# Designing an antibody Fv against a Microbacterium DUF2017 protein

The target was a DUF2017 family protein from Microbacterium. Its site was mostly helical, with acidic side chains and several arginines around a hydrophobic patch.

Target sequence: MELAEGEADYLTELLEQYRELVVSAPHHDPAVARLSPDAYPDDAEASAEFRRLTSDEVSERRFADLDVVLDLLRSRPSTASPGTPVTLRLDPVGQSAWLRALAGLRLVLATRIGIDDENPEAPGDPRYDVYEWLGYRQEMLLRSLEA

Starting Fv: VH: EVQLVQSGAEVKKPGASVKVSCKASGYSFYLYPWYWVRQAPGQGLEWIGEIFVIFAILNFNEKFKSRATLTVDTSTSTAYLELSSLRSEDTAVYYCARRGKDSYWGQGTLVTVSS VL: DIQMTQSPSSLSASVGDRVTITCKASQNIRGFLAWFQQKPGKAPKGLIYSSSSLQSGVPSRFSGSGSGTDFTLTISSLQPEDFATYYCQQRRNSPKTFGQGTKVEIK

In silico complex, binder last:
Amino acid sequence: MELAEGEADYLTELLEQYRELVVSAPHHDPAVARLSPDAYPDDAEASAEFRRLTSDEVSERRFADLDVVLDLLRSRPSTASPGTPVTLRLDPVGQSAWLRALAGLRLVLATRIGIDDENPEAPGDPRYDVYEWLGYRQEMLLRSLEA
Amino acid sequence: EVQLVQSGAEVKKPGASVKVSCKASGYSFYLYPWYWVRQAPGQGLEWIGEIFVIFAILNFNEKFKSRATLTVDTSTSTAYLELSSLRSEDTAVYYCARRGKDSYWGQGTLVTVSS
Amino acid sequence: DIQMTQSPSSLSASVGDRVTITCKASQNIRGFLAWFQQKPGKAPKGLIYSSSSLQSGVPSRFSGSGSGTDFTLTISSLQPEDFATYYCQQRRNSPKTFGQGTKVEIK
Repeated sequence: MELAEGEADYLTELLEQYRELVVSAPHHDPAVARLSPDAYPDDAEASAEFRRLTSDEVSERRFADLDVVLDLLRSRPSTASPGTPVTLRLDPVGQSAWLRALAGLRLVLATRIGIDDENPEAPGDPRYDVYEWLGYRQEMLLRSLEA
Repeated sequence: EVQLVQSGAEVKKPGASVKVSCKASGYSFYLYPWYWVRQAPGQGLEWIGEIFVIFAILNFNEKFKSRATLTVDTSTSTAYLELSSLRSEDTAVYYCARRGKDSYWGQGTLVTVSS
Repeated sequence: DIQMTQSPSSLSASVGDRVTITCKASQNIRGFLAWFQQKPGKAPKGLIYSSSSLQSGVPSRFSGSGSGTDFTLTISSLQPEDFATYYCQQRRNSPKTFGQGTKVEIK
């Protein structure tokens, strides 16, 4: 996984703030609700019950994923020249942690800017540029795993 | 050169309120978390709280939570700290700062609380 | 609240000396630590973030290390402009507390 140094720095900041949101986990926050998609798409009551039964395990996985991702970002060389790519080498645990972390981060941002199936874009919102950039990074990671 | 410009020094009486501004020039300041720190004369740094508009995150040091308000005006790229029910121990230099790989700090605002 | 304890509180050193400042957290903060430099009458300046990453424009003689509870700022060869007070800050949990500071003075 290759990132420009400035991209790695900004992604570190976003993931740290996402982690703080997940740690506080206010259950009335719509972004927190979106992080736990319906297990039974045609049955909201069953899906809510599934989330209730699994919430501690899902939260622990998110913390573990974010710790892995942030540790990898923190261990990168700090003396890279401007414009020099940062290369992160990911084992299978790191790959999964990164994919889930990026997906969760994108869902929080989508919720804050009002992106859903009815409103798939927000091109006038500067936060949408961040959302699209995260989507690009997620796509690049997926492609690197298929090669 | 200066990237963050804070409002000028203030003198207040106990029980009053103060509102310190921090204006960022020439970039999208709402894309990064902003935080406030104070420093009493001859003392160390004390973290007050932070605001991150993208995630609607607002965190306070519990010491200040009942008296402090953090806001952002994105149209003017300005962050505000308001501190109410001032006491003499609130006398300090108040700093705004932006998180990120570039170290951006305001020049500081001296608030003096005396009767 | 996570307490941050710096050592030493002050030190005297000569230009060219290797200076080491330590910071200890009361709880595991993994790598969520920053270092700052402050000169009298000036705003703090960021040096290190995420335990060991240099902030933009910071000379390579500054380095940070550590994880968990024990952290170190090292100045490999002290320069005249490095005489200042240094602070660590944990960023894992709110409140994002600072250490009490370490004053580095000319000998």

The structures were computed, so every effect on binding is a prediction rather than a measurement. Residues are numbered sequentially along each chain.

At the start, CDR-H2 lay on the hydrophobic patch around target L14, L105 and L109, while CDR-H3 and the light chain faced mostly charged residues. Each round was compared with the baseline, the best design up to that point.

## Round 1: light-chain R30T/L54F

Engineered into the baseline, R30T/L54F was predicted to preserve binding and was not kept. Light-chain R30 had formed salt bridges with target D67 and D71, but sat near the like-charged R74. Threonine only grazed R74, so lost attraction and relieved repulsion may have balanced. Light-chain position 54 had little target contact with either residue.

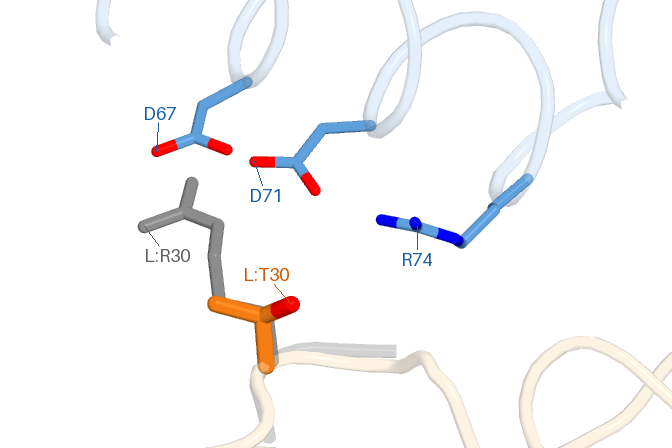
Light-chain R30T beside target D67, D71 and R74, with the old side chain gray, the new one orange and target residues blue. The close-ups each come from a single predicted structure, whose polar contacts are dashed; the text counts only contacts that most of the models share.

## Round 2: heavy-chain R99G, light-chain S94T

My reading of the prediction was that R99G/S94T left binding unchanged, so the baseline stood. Glycine gave up salt bridges to target E13 and E16, and threonine lost the serine's hydrogen bond to target E20. The Fv shifted, and new contacts from CDR-H1 and CDR-H2 may have compensated.

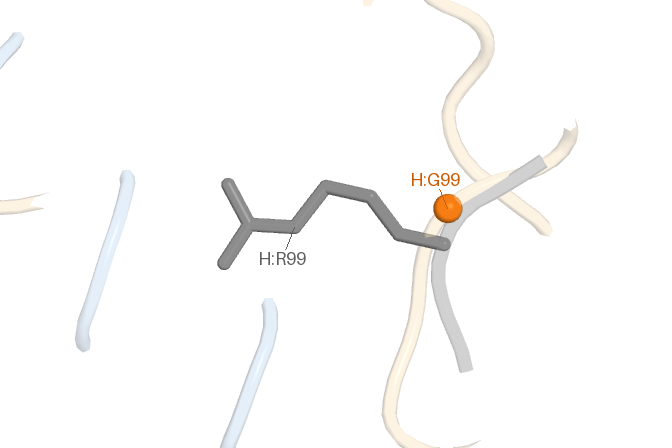
Heavy-chain R99G, with the old binder laid onto the new pose.

## Round 3: light-chain S50W/S52Q

With S50W/S52Q applied, modelled binding was maintained, and neither swap was adopted. Tryptophan rested against target R74 as serine had, while light-chain position 52 still only brushed it. The added bulk found no new partner.

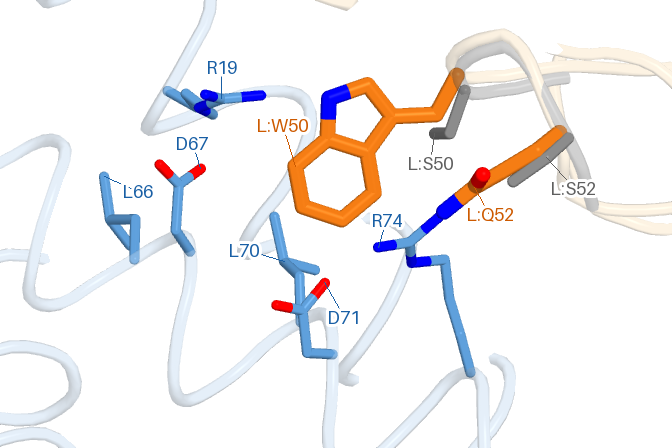
Light-chain S50W/S52Q near target L70, D71 and R74, with the old binder laid onto the new pose.

## Round 4: heavy-chain K101D, light-chain S94R

I judged K101D/S94R a loser for predicted binding, by a wide margin. Heavy-chain K101 had lain against target D9, and light-chain S94 had hydrogen-bonded to target E20. The rejected variant could not be placed reliably. Repulsion between the new aspartate and D9 was plausible, but neither swap was tested alone.

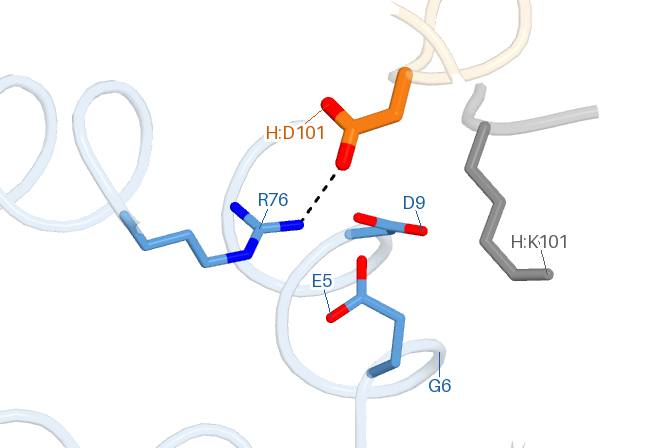
Heavy-chain K101D near target E5, D9 and R76.

## Round 5: heavy-chain L31F, light-chain R92K

When L31F/R92K was introduced, predicted binding declined, and the pair was dropped. Heavy-chain L31 had made a backbone hydrogen bond with target Y10, and light-chain R92 another with target R19, which it also lay against. Without a trustworthy new pose, the contacts could not explain the loss.

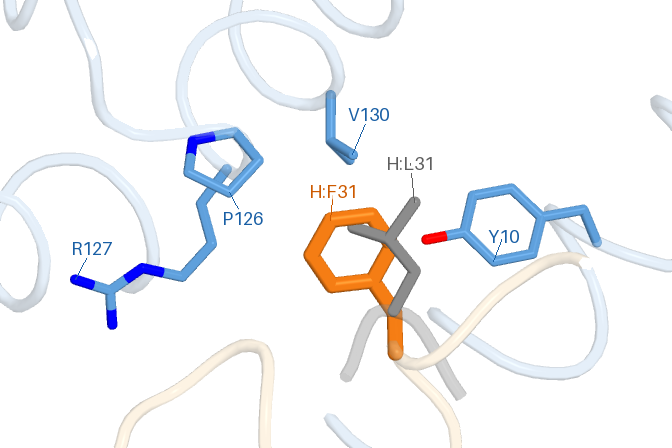
Heavy-chain L31F near target Y10, P126, R127 and V130.

## Round 6: light-chain R30S/S94K

Built into the baseline, R30S/S94K preserved computed binding and was set aside. Serine replaced two salt bridges with a hydrogen bond to target D71. Lysine only skimmed target E20, so an opposite charge nearby did not guarantee a salt bridge.

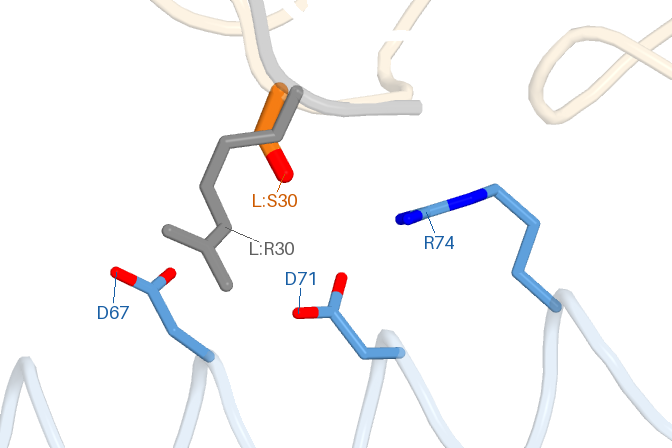
Light-chain R30S beside target D67, D71 and R74.

## Round 7: heavy-chain F55L

My reading of the model was that F55L weakened binding, so phenylalanine stayed. Its ring had touched target L14, Q17, Y18, L105, V108 and L109. The smaller leucine kept most of these but lost L14, while CDR-H1 lost contacts with target Y10. In this setting, leucine probably filled the patch less well.

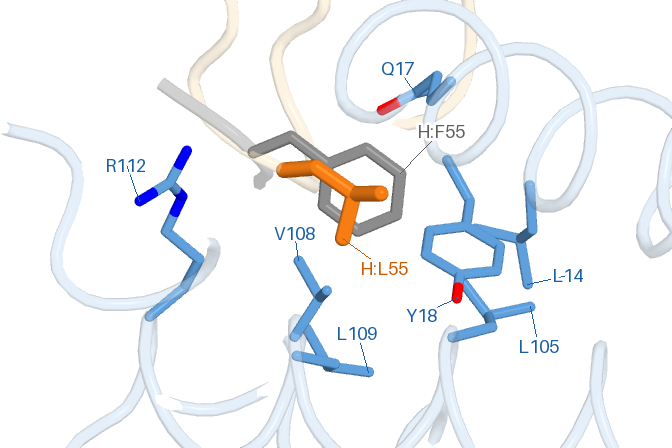
Heavy-chain F55L among target L14, Q17, Y18, L105, V108 and L109.

## Round 8: heavy-chain E50D/K101Y

With E50D/K101Y applied, predicted binding was greatly reduced, and both swaps were discarded. Heavy-chain E50 had sat near the like-charged target E20, and heavy-chain K101 against target D9. No dependable pose emerged. As in round 4, removing a positive charge beside D9 may have hurt, though a second swap again clouded the cause.

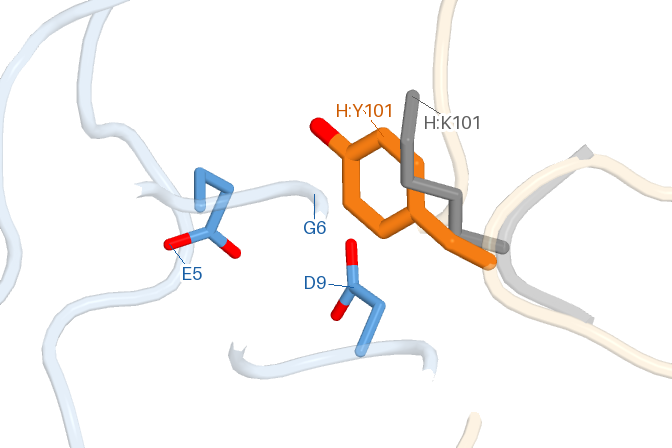
Heavy-chain K101Y near target E5, G6 and D9, with the variant laid onto the earlier pose.

## Round 9: light-chain F32R

I called F32R a winner for predicted binding, and it entered the baseline. Phenylalanine had rested on target E16 and L70. Arginine kept both contacts and added salt bridges to target E16 and D71. Its long aliphatic stem and charged tip apparently suited a leucine flanked by acids, despite target R74 nearby.

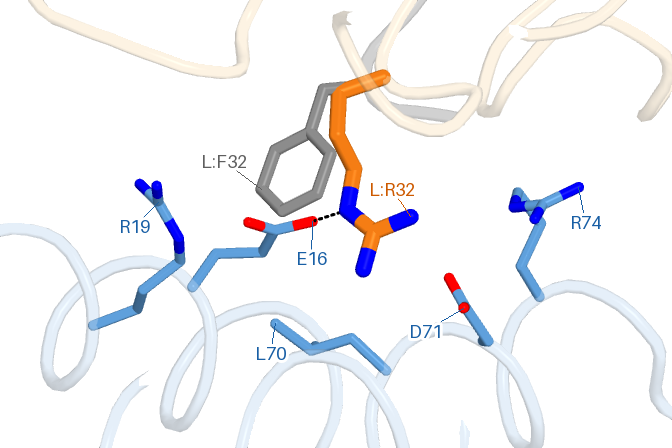
Light-chain F32R among target E16, L70, D71 and R74.

## Round 10: heavy-chain Y32L, light-chain R30I

When Y32L/R30I was introduced, computed binding fell sharply, and the baseline stood. Heavy-chain Y32 had hydrogen-bonded to target D9 and lain against Y10 and E13, while light-chain R30 had paired with target D67 and D71. The variant had no reliable pose. Earlier tolerance of polar replacements for R30 cast suspicion on the lost tyrosine, although isoleucine beside two acids could also have hurt.

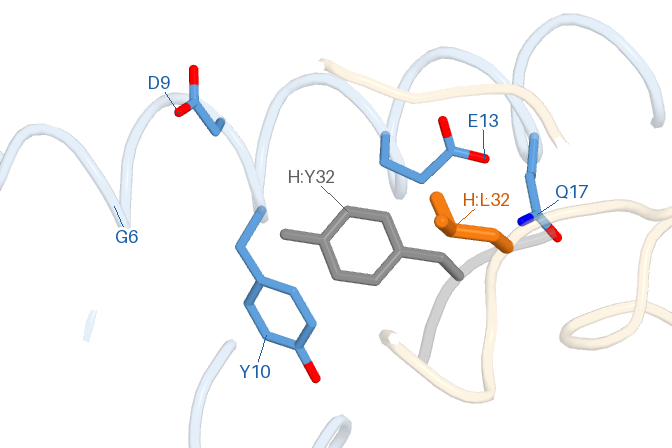
Heavy-chain Y32L near target D9, Y10 and E13.

## Round 11: light-chain R92K/S94G

Engineered into the baseline, R92K/S94G was predicted to loosen binding greatly and was rejected. Light-chain R92 had contacted target R19 and formed a salt bridge with D67, while light-chain S94 had hydrogen-bonded to target E20. The new placement was uncertain. Both pairs containing R92K fared poorly, suggesting that lysine could not stand in for arginine, though glycine may also have slackened the loop.

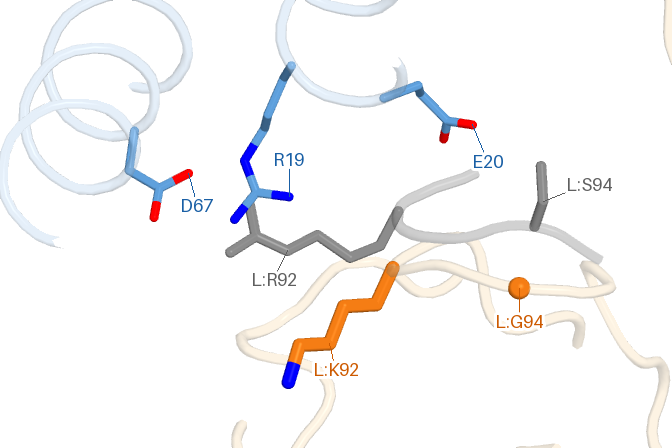
Light-chain R92K/S94G beside target R19, E20 and D67.

## Round 12: heavy-chain A56E, light-chain S53K

My reading of the prediction was that A56E/S53K strengthened binding, and both swaps were carried forward. Glutamate kept alanine's contact with target R112 and added a salt bridge to R127. Lysine reached target R76, despite their like charges, where serine had made no lasting contact. Light-chain Y49 also regained a hydrogen bond to target D9. The salt bridge was an appealing explanation, but was not isolated.

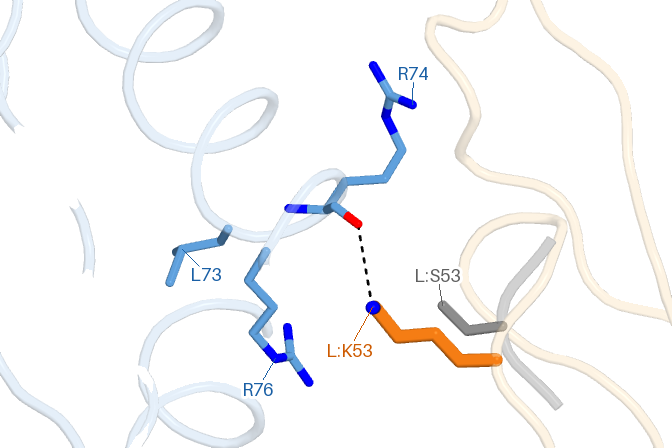
Light-chain S53K near target L73, R74 and R76.

## Round 13: heavy-chain L31T/V53Q

With L31T/V53Q applied, binding was expected to hold steady, and the baseline stayed. Threonine kept leucine's packing and backbone hydrogen bond with target Y10. Glutamine, like valine, scarcely reached target R127, so little changed at either position.

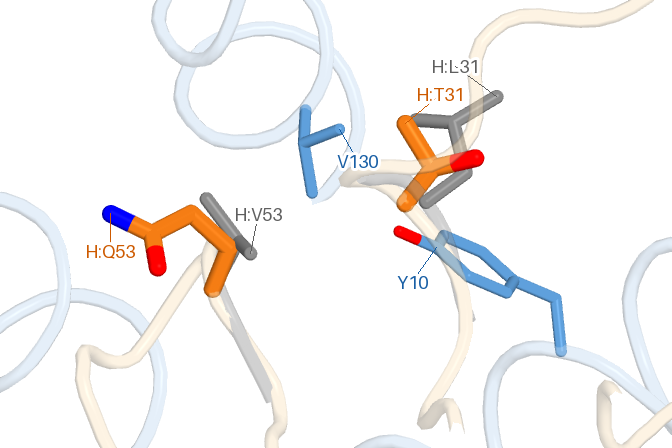
Heavy-chain L31T/V53Q near target Y10 and V130.

## Round 14: heavy-chain I54L/F55L

I called I54L/F55L a winner for modelled binding, and it became the baseline. Heavy-chain I54 had leaned only on target R127. Leucine there also reached target L109 and V130 and made a backbone hydrogen bond with R127. Heavy-chain L55 covered less than phenylalanine but held target L105 and L109, and neighboring loop residues gained backbone hydrogen bonds to target R112 and R127.

F55L alone had hurt on an earlier baseline. Here the two leucines may have let the loop settle differently, perhaps helped by heavy-chain E56.

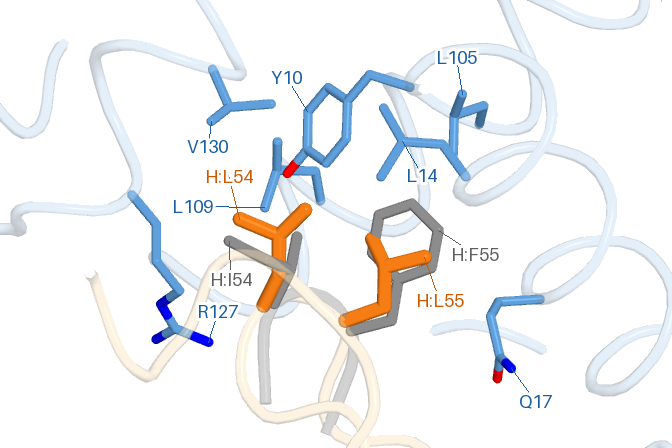
Heavy-chain I54L/F55L among target L105, L109, R127 and V130.

## Round 15: heavy-chain E56Q, light-chain Y49K

When E56Q/Y49K was introduced, predicted binding declined, and neither swap was kept. Neutral glutamine lost the salt bridge to target R127, and heavy-chain V53 and L54 lost their backbone hydrogen bonds to it. Lysine exchanged tyrosine's packing and hydrogen bond with target D9 for a salt bridge. This suggested that the glutamate helped anchor CDR-H2, though losing the tyrosine may also have mattered.

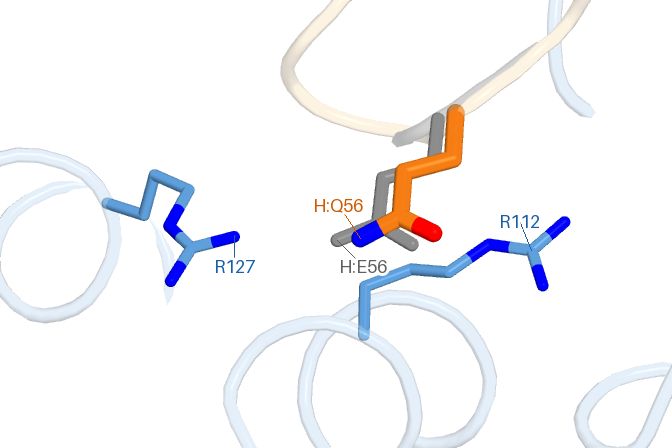
Heavy-chain E56Q beside target R112 and R127.

## Round 16: heavy-chain L54Y/L55F

Built into the baseline, L54Y/L55F greatly loosened computed binding and was discarded. Tyrosine added a contact with target L14, and phenylalanine recovered its broad footprint, but CDR-H1 lost contacts with target Y10. Phenylalanine had been acceptable beside isoleucine, so two adjacent rings may have crowded the patch. Touching more residues did not ensure a better fit.

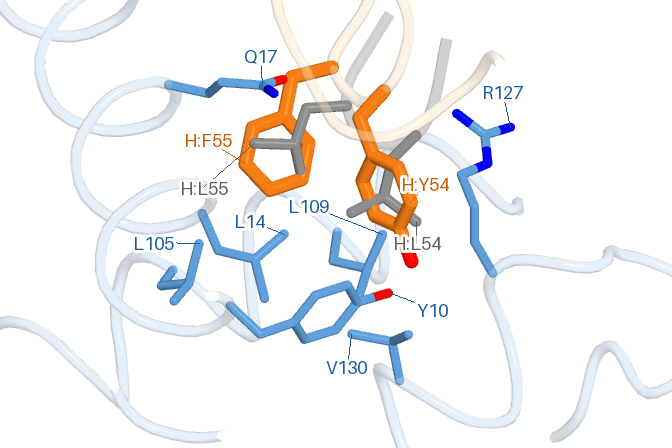
Heavy-chain L54Y/L55F among target Y10, L14, L109 and R127.

## The resulting design

The best design came from round 14 and carried heavy-chain I54L/F55L/A56E and light-chain F32R/S53K. It was predicted to bind far better than the start, with a confidently modelled interface.

Final Fv: VH: EVQLVQSGAEVKKPGASVKVSCKASGYSFYLYPWYWVRQAPGQGLEWIGEIFVLLEILNFNEKFKSRATLTVDTSTSTAYLELSSLRSEDTAVYYCARRGKDSYWGQGTLVTVSS VL: DIQMTQSPSSLSASVGDRVTITCKASQNIRGRLAWFQQKPGKAPKGLIYSSSKLQSGVPSRFSGSGSGTDFTLTISSLQPEDFATYYCQQRRNSPKTFGQGTKVEIK

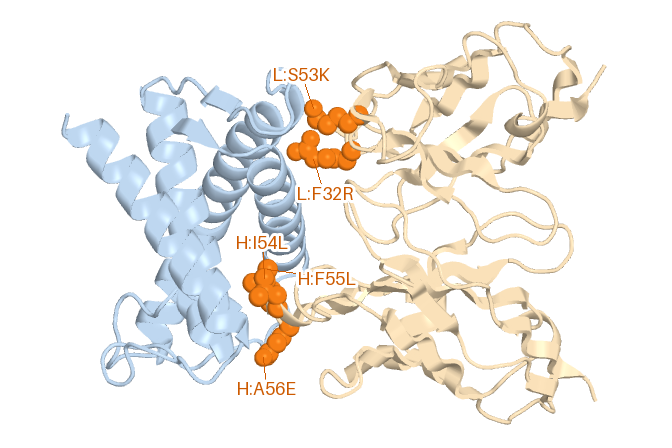
The final complex, with the target pale blue, the binder pale orange and side chains that differ from the start as orange spheres.

## What this target wanted from a binder

The predictions favored a CDR-H2 with leucines together at heavy-chain 54 and 55, covering target L105, L109 and V130, and an acid at heavy-chain 56 beside target R112 and R127. The clearest single gain was arginine at light-chain 32, between target E16 and D71.

On the weaker evidence of paired swaps, they also favored keeping heavy-chain Y32 and K101 near target Y10 and D9, and light-chain R92 near target R19 and D67. The salt bridges of light-chain R30 and heavy-chain R99 appeared more dispensable. The changes to avoid were aromatic rings at both heavy-chain 54 and 55, leucine at 55 without its accompanying swaps and, more tentatively, loss of the negative charge at heavy-chain 56 or the positive charge at heavy-chain 101.